A nanobody against a polyhydroxyalkanoic acid system protein, one swap at a time

A leucine on one of the target's helices sat in a nest of binder side chains, most of them aromatic. The target was a polyhydroxyalkanoic acid system family protein from Pseudomonadota, and the binder was a 116-residue nanobody. Nobody measured binding: every structure and outcome here came from a prediction model.

The target: MPSIDIRRKHHHSLKEAKAAVKKTATAIGNKFGIESEWDGDTLHFERPGAHGRIHVTDKEVRVTAELGFLLGALKPMIEKEIQTHLDKGLA

The starting nanobody: QLQLVESGGGLVQAGGSLRLSCTASGSYVTIGWFRQGPGKEREFVAVIFIRTGYTYYVDSVKGRFTISRDNAKNTLYLQMNSLKSEDTAVYYCAATSTRERWYEYWGKGTRVTVSS

In silico complex, binder last:
Amino acid sequence: MPSIDIRRKHHHSLKEAKAAVKKTATAIGNKFGIESEWDGDTLHFERPGAHGRIHVTDKEVRVTAELGFLLGALKPMIEKEIQTHLDKGLA
Amino acid sequence: QLQLVESGGGLVQAGGSLRLSCTASGSYVTIGWFRQGPGKEREFVAVIFIRTGYTYYVDSVKGRFTISRDNAKNTLYLQMNSLKSEDTAVYYCAATSTRERWYEYWGKGTRVTVSS
């Protein structure tokens, strides 16, 4: 099963980093039709063919996801979208 | 539970055009085209995300192929223009349904042969 594991260090507070992650999750969700929900400092997301989470600390954001075969064929594109939005949000 | 039936394959000269169809028996959230050429592994061609309308193509077909849908007929299309011999393959329709999170549905395929 194709998987994503992206890490980004940052110099924001936990609250600021969570706000940036929320914006990233909204942008990606509007593109790929993904619903998300917070559980503490972890944002969980899910749709048919994909699920994952974004764990936020005051030093790092980590995105992990598992993809079905169809979305797995798009893994490089999905990774690029995540990286682009995280880099912008955590700048 | 989701059935996908491709049609429209055939023999076409290089530089020609062909339109493939995929009729679906139910709902899906993502649907697209894959192909398998002689002696090659199956590869992604194009996809559409239904709720958002976002489309994505493999680089080798950008500008030549167009994916589209007719919602009334629950039919997916692939318009293939400027065909090359490298496009010779069995083309498959594949979808992720609204109901089975990890289950993918595939058609039986339709053969496209591009002659010079």

Numbering runs sequentially along each chain, with no antibody scheme. That leucine, L74, shared a greasy helical surface with target F32, F69, L70 and M77, beside a more polar stretch from E46 to H51. Each mutant was made from the best design so far, the incumbent, and compared with it.

The first swap, T52I, replaced a threonine that lay against target K31 and hydrogen-bonded to its backbone. Once it was introduced, the predicted interaction weakened sharply. The model could not place the mutant reliably. Isoleucine is larger and has no hydroxyl, so crowding or the missing bond may have been responsible.

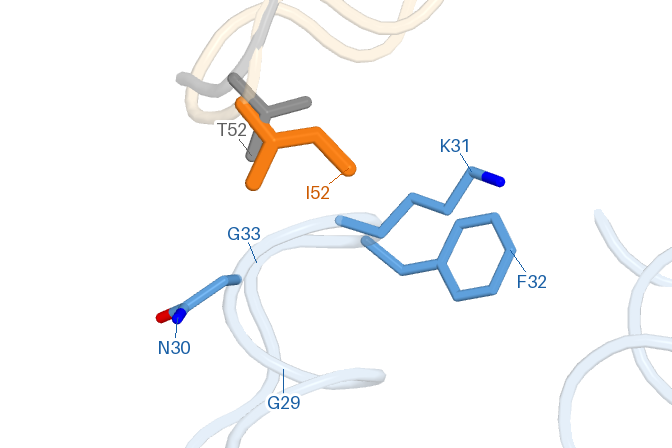
T52I laid onto the earlier design's pose, with the old side chain in gray, the new one in orange and target G29 through G33 in blue. Each close-up shows one of several predicted models, with close polar atoms joined by dashes; the text counts only contacts that most of the models share.

Y56D put aspartate where a tyrosine had rested on target L74 and M77. With this swap, modelled binding fell steeply. No trustworthy pose emerged, plausibly because a short, charged side chain is a poor partner for leucine and methionine.

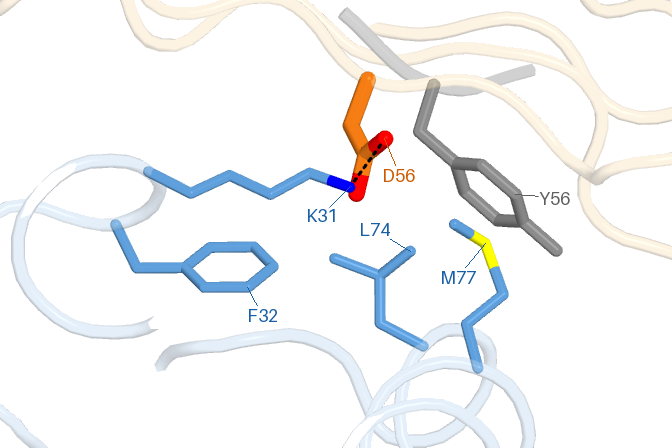
Y56D with target K31, F32, L74 and M77.

Y54W enlarged a ring that leaned on target K31 and F32. It was likely a wash, and the starting design stayed the incumbent. Tryptophan kept K31 and traded F32 for M77, perhaps an even exchange.

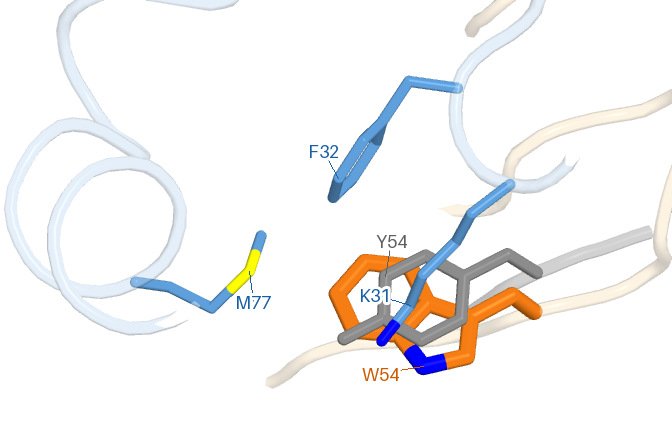
Y54W beside target K31, F32 and M77.

Y54V put a small, branched residue in place of that same ring on target K31 and F32. The computed interaction became far weaker. The binder's placement was uncertain, but valine may simply have lacked an aromatic ring's reach.

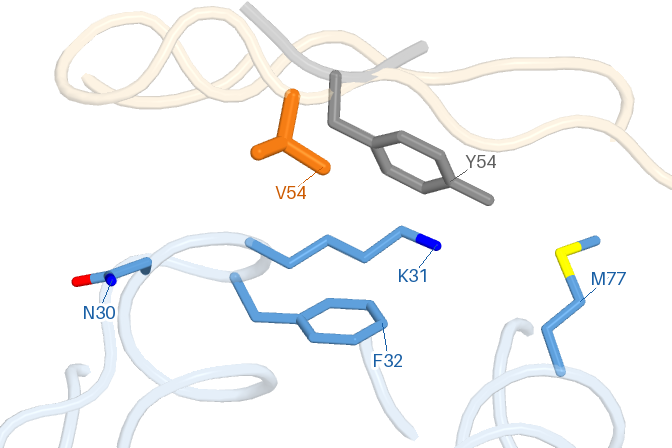
Y54V near target K31, F32 and M77.

R51S shortened an arginine that had no consistent partner on the target. With serine there, predicted binding improved, and this mutant became the incumbent. Serine only grazed target G33, so contacts explain little. Shedding a long, positive side chain in the neighborhood of target K31 may have helped.

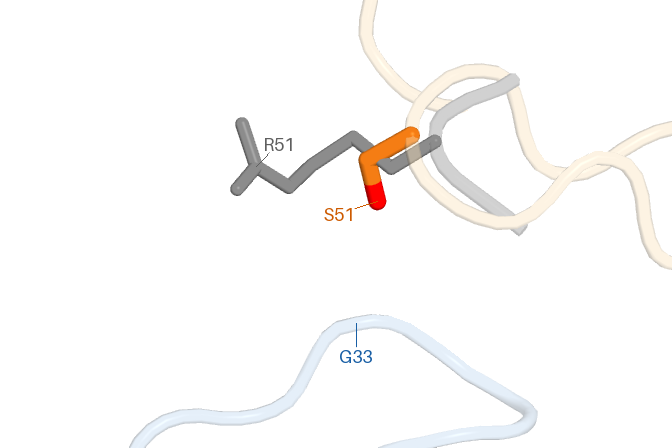
R51S next to target G33.

V47Y, made on the new incumbent, changed a valine nestled against target L74. It was likely a major setback. The model found no convincing arrangement, suggesting that tyrosine was too bulky for a spot shared with binder F44, F49 and Y56.

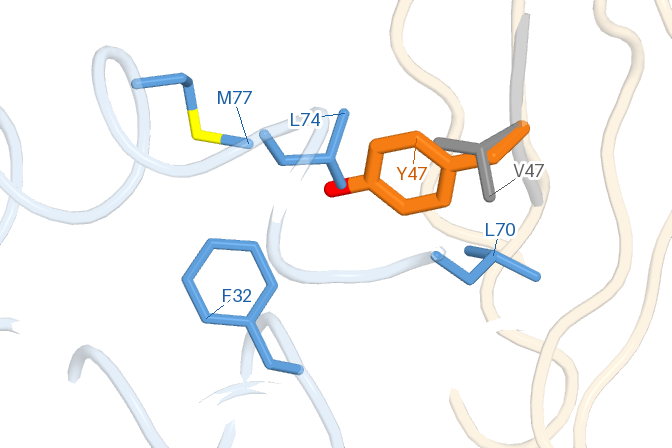
V47Y laid onto the earlier design's pose, with target F32, L70, L74 and M77.

Y54W was then tried alongside R51S, where the tyrosine still touched target K31 and F32. Once it was introduced, the modelled interaction weakened. Tryptophan held both partners and added M77, so the contacts do not account for the drop.

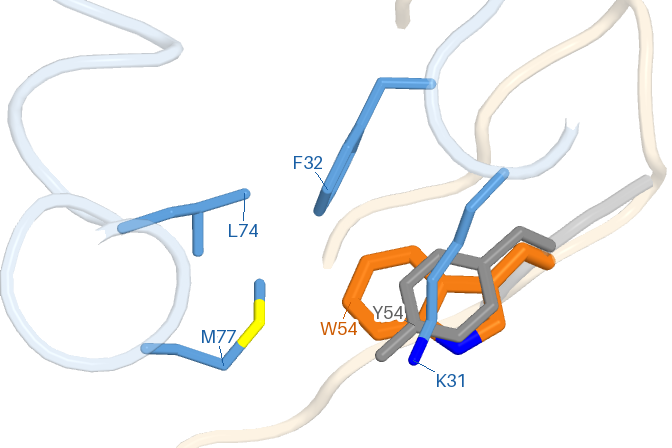
Y54W with target K31, F32, L74 and M77.

T96V exchanged a hydroxyl for a methyl on a residue touching target P48. Binding was predicted to improve, making R51S+T96V the incumbent. Valine kept P48 and also reached target L70. The two side chains have nearly the same shape, so the gain probably came from offering a fully nonpolar surface to proline and leucine.

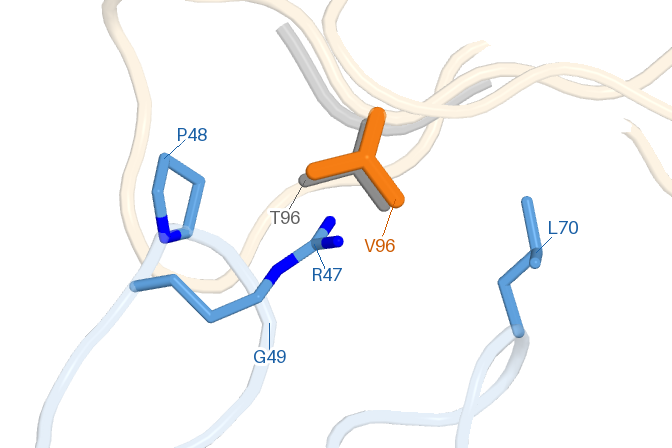
T96V among target R47, P48, G49 and L70.

Y54W was next made on R51S+T96V, in which the tyrosine met target K31, F32 and M77. It was likely a large step backward. Tryptophan touched the same residues, leaving the cause unclear. The same swap had thus ranged from neutral to very costly, depending on the design that received it.

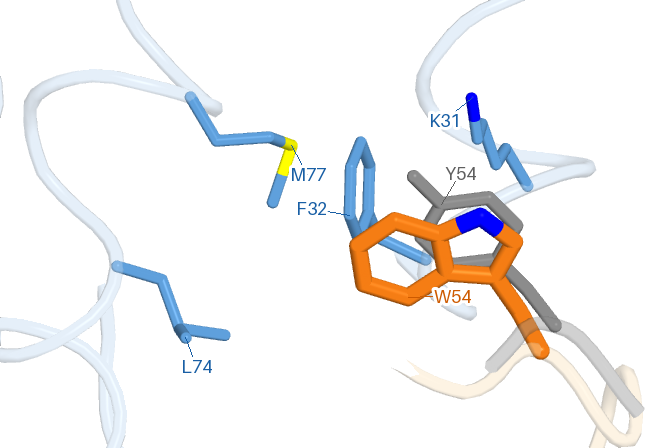
Y54W and nearby target K31, F32, L74 and M77.

Y56A cut the ring lying across target L74 and M77 down to a methyl group. With alanine in place, the predicted interaction weakened. It still met M77 but lost L74, which suggests that the ring's value lay in spanning both.

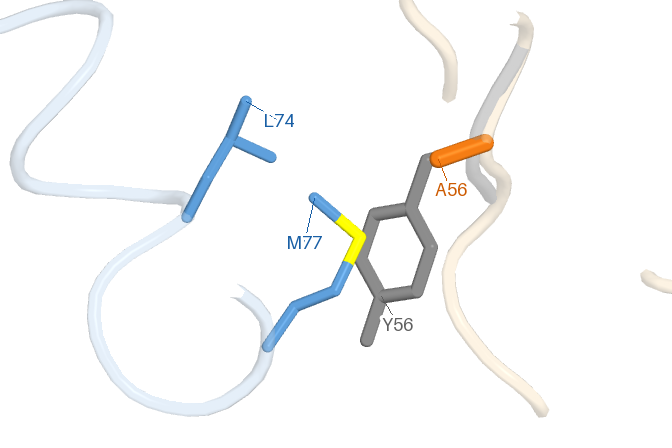
Y56A beside target L74 and M77.

E104T replaced a glutamate that pressed against target F69 and L70 and hydrogen-bonded to their backbone. With this swap, computed binding improved, and R51S+T96V+E104T took over. Threonine retained only the packing against L70. Those hydrogen bonds may not have repaid the cost of pulling a charged group out of water beside greasy residues.

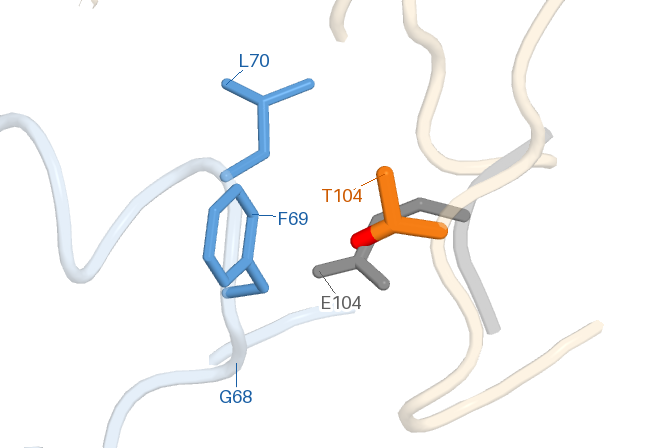
E104T with target G68, F69 and L70.

Y56E substituted glutamate for the tyrosine covering target L74 and M77. It was likely a setback. Like alanine, glutamate held M77 and gave up L74. Its methylene groups probably offered some packing, though less than a ring.

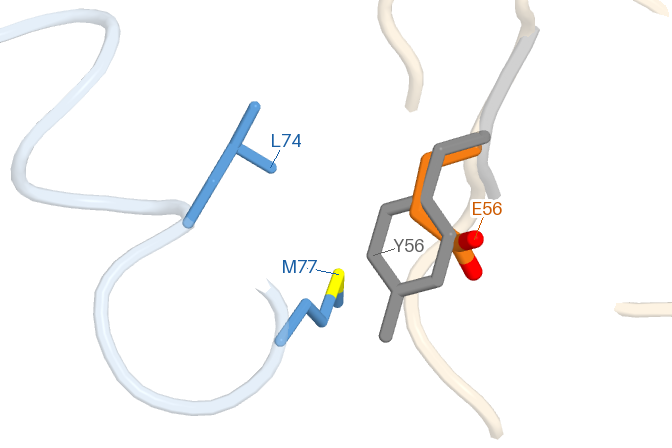
Y56E near target L74 and M77.

T30N altered a binder threonine that hydrogen-bonded to target R47 and leaned on L70. Once asparagine was introduced, the modelled interaction weakened. Both contacts survived, and binder F44 gained target A73, but binder T104 lost L70 and binder T52 lost target N30. The different shape may have nudged the wider interface.

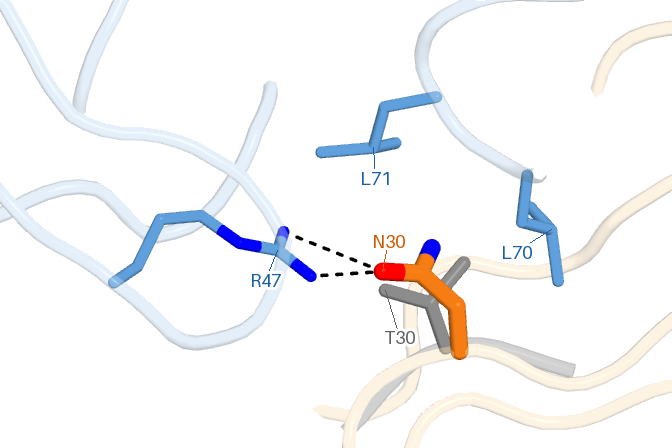
T30N with target R47, L70 and L71.

T30S removed just a methyl from that threonine between target R47 and L70. Predicted binding dropped sharply. Serine kept the hydrogen bond and binder F49 picked up R47, but neither the serine nor binder T104 reached L70. The methyl apparently helped to seat that leucine.

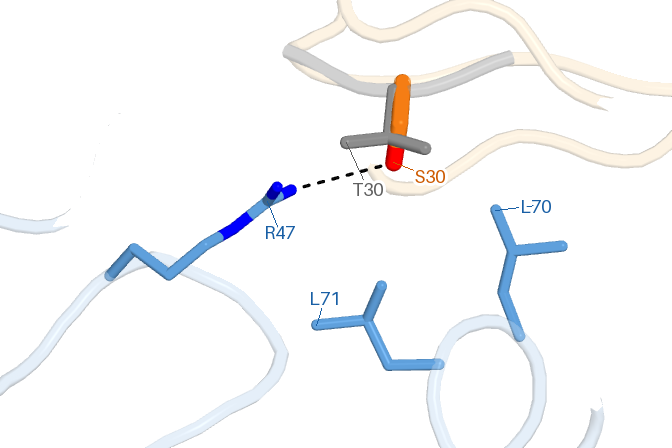
T30S beside target R47, L70 and L71.

T30W put the largest side chain where the threonine met target R47 and L70. It was likely a severe loss. Tryptophan spread over target R47, P48, G49, L70 and L71 but made no hydrogen bond to R47. Elsewhere, binder F44 and R101 gained contacts while T52 and T104 lost some. Broader coverage seemingly could not replace a precise fit.

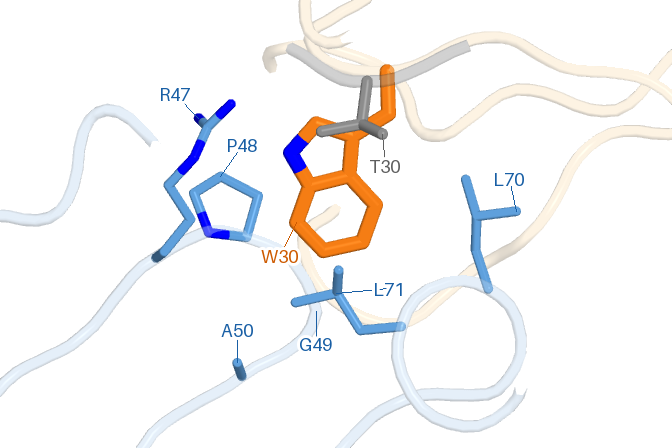
T30W among target R47, P48, G49, L70 and L71.

T30F offered target R47 and L70 a plain phenyl ring instead of the threonine. The computed interaction again weakened greatly. The ring touched target R47, P48, L70 and L71, but the hydrogen bond vanished, and binder T52 and T104 lost the same contacts as with tryptophan. Bulk and the missing hydroxyl probably both contributed.

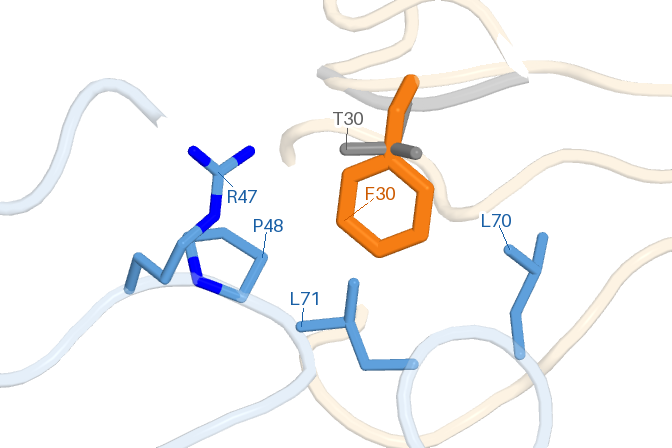
T30F with target R47, P48, L70 and L71.

Y56D was repeated on R51S+T96V+E104T, again removing the ring from target L74 and M77. With it, binding was predicted to be much weaker. Aspartate lost L74 and merely brushed M77, which binder Y54 now touched. Being both short and charged may explain why it fared worse than alanine or glutamate.

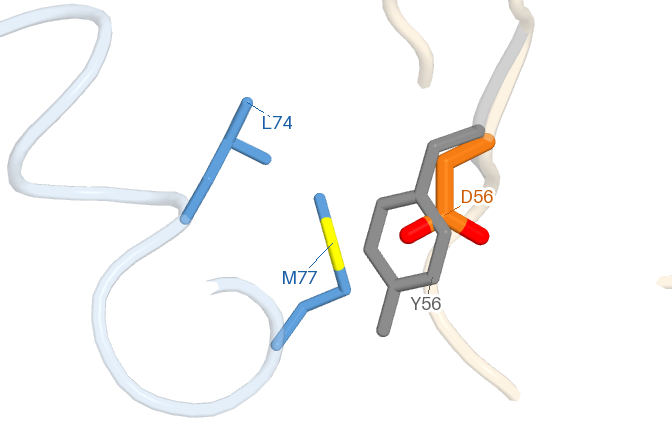
Y56D next to target L74 and M77.

W102E replaced a tryptophan that stretched across target M1, G49 to H51 and E66 to G68. It was likely a change for the worse. Glutamate only skimmed M1 and H51, presumably because a slim, charged chain could not cover the surface that the flat ring system had.

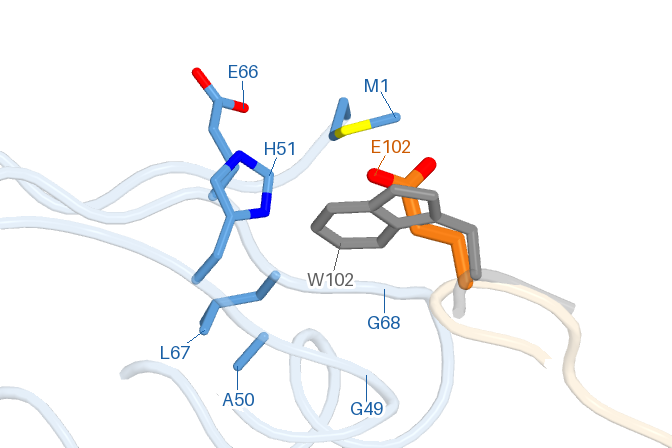
W102E with target M1, G49 to H51 and E66 to G68.

The best design overall was R51S+T96V+E104T, which ranked far above the start and had a confidently predicted interface.

Its sequence: QLQLVESGGGLVQAGGSLRLSCTASGSYVTIGWFRQGPGKEREFVAVIFISTGYTYYVDSVKGRFTISRDNAKNTLYLQMNSLKSEDTAVYYCAAVSTRERWYTYWGKGTRVTVSS

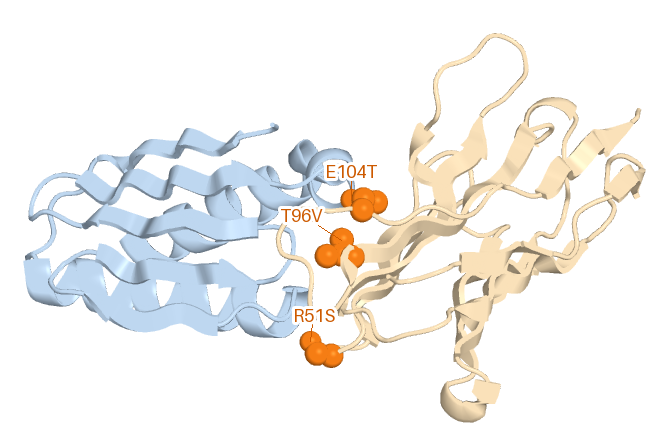
The whole final complex, with the target in pale blue, the binder in pale orange and the side chains changed by R51S+T96V+E104T as orange spheres.

The predictions favored a largely nonpolar face against this target's helices. Binder F44, F49, Y56 and a compact V47 surrounded target L74, while binder F34 and W106 met target F69. Near target L70, small uncharged residues did best: valine at binder position 96 and threonine at 30 and 104. Along the neighboring strands and loops, binder W102 supplied a broad ring, and binder R101, which was not varied, formed a salt bridge with target E46. At the edge by target K31 to G33, the model preferred serine at 51, a hydrogen-bonding threonine at 52 and tyrosine at 54.

The predictions argued against acids at binder positions 56, 102 and 104, added bulk at 30, 47, 52 and 54, and trimming the rings at 54 and 56. At position 30 they favored threonine over everything else tried, with its hydroxyl for target R47 and its methyl for target L70.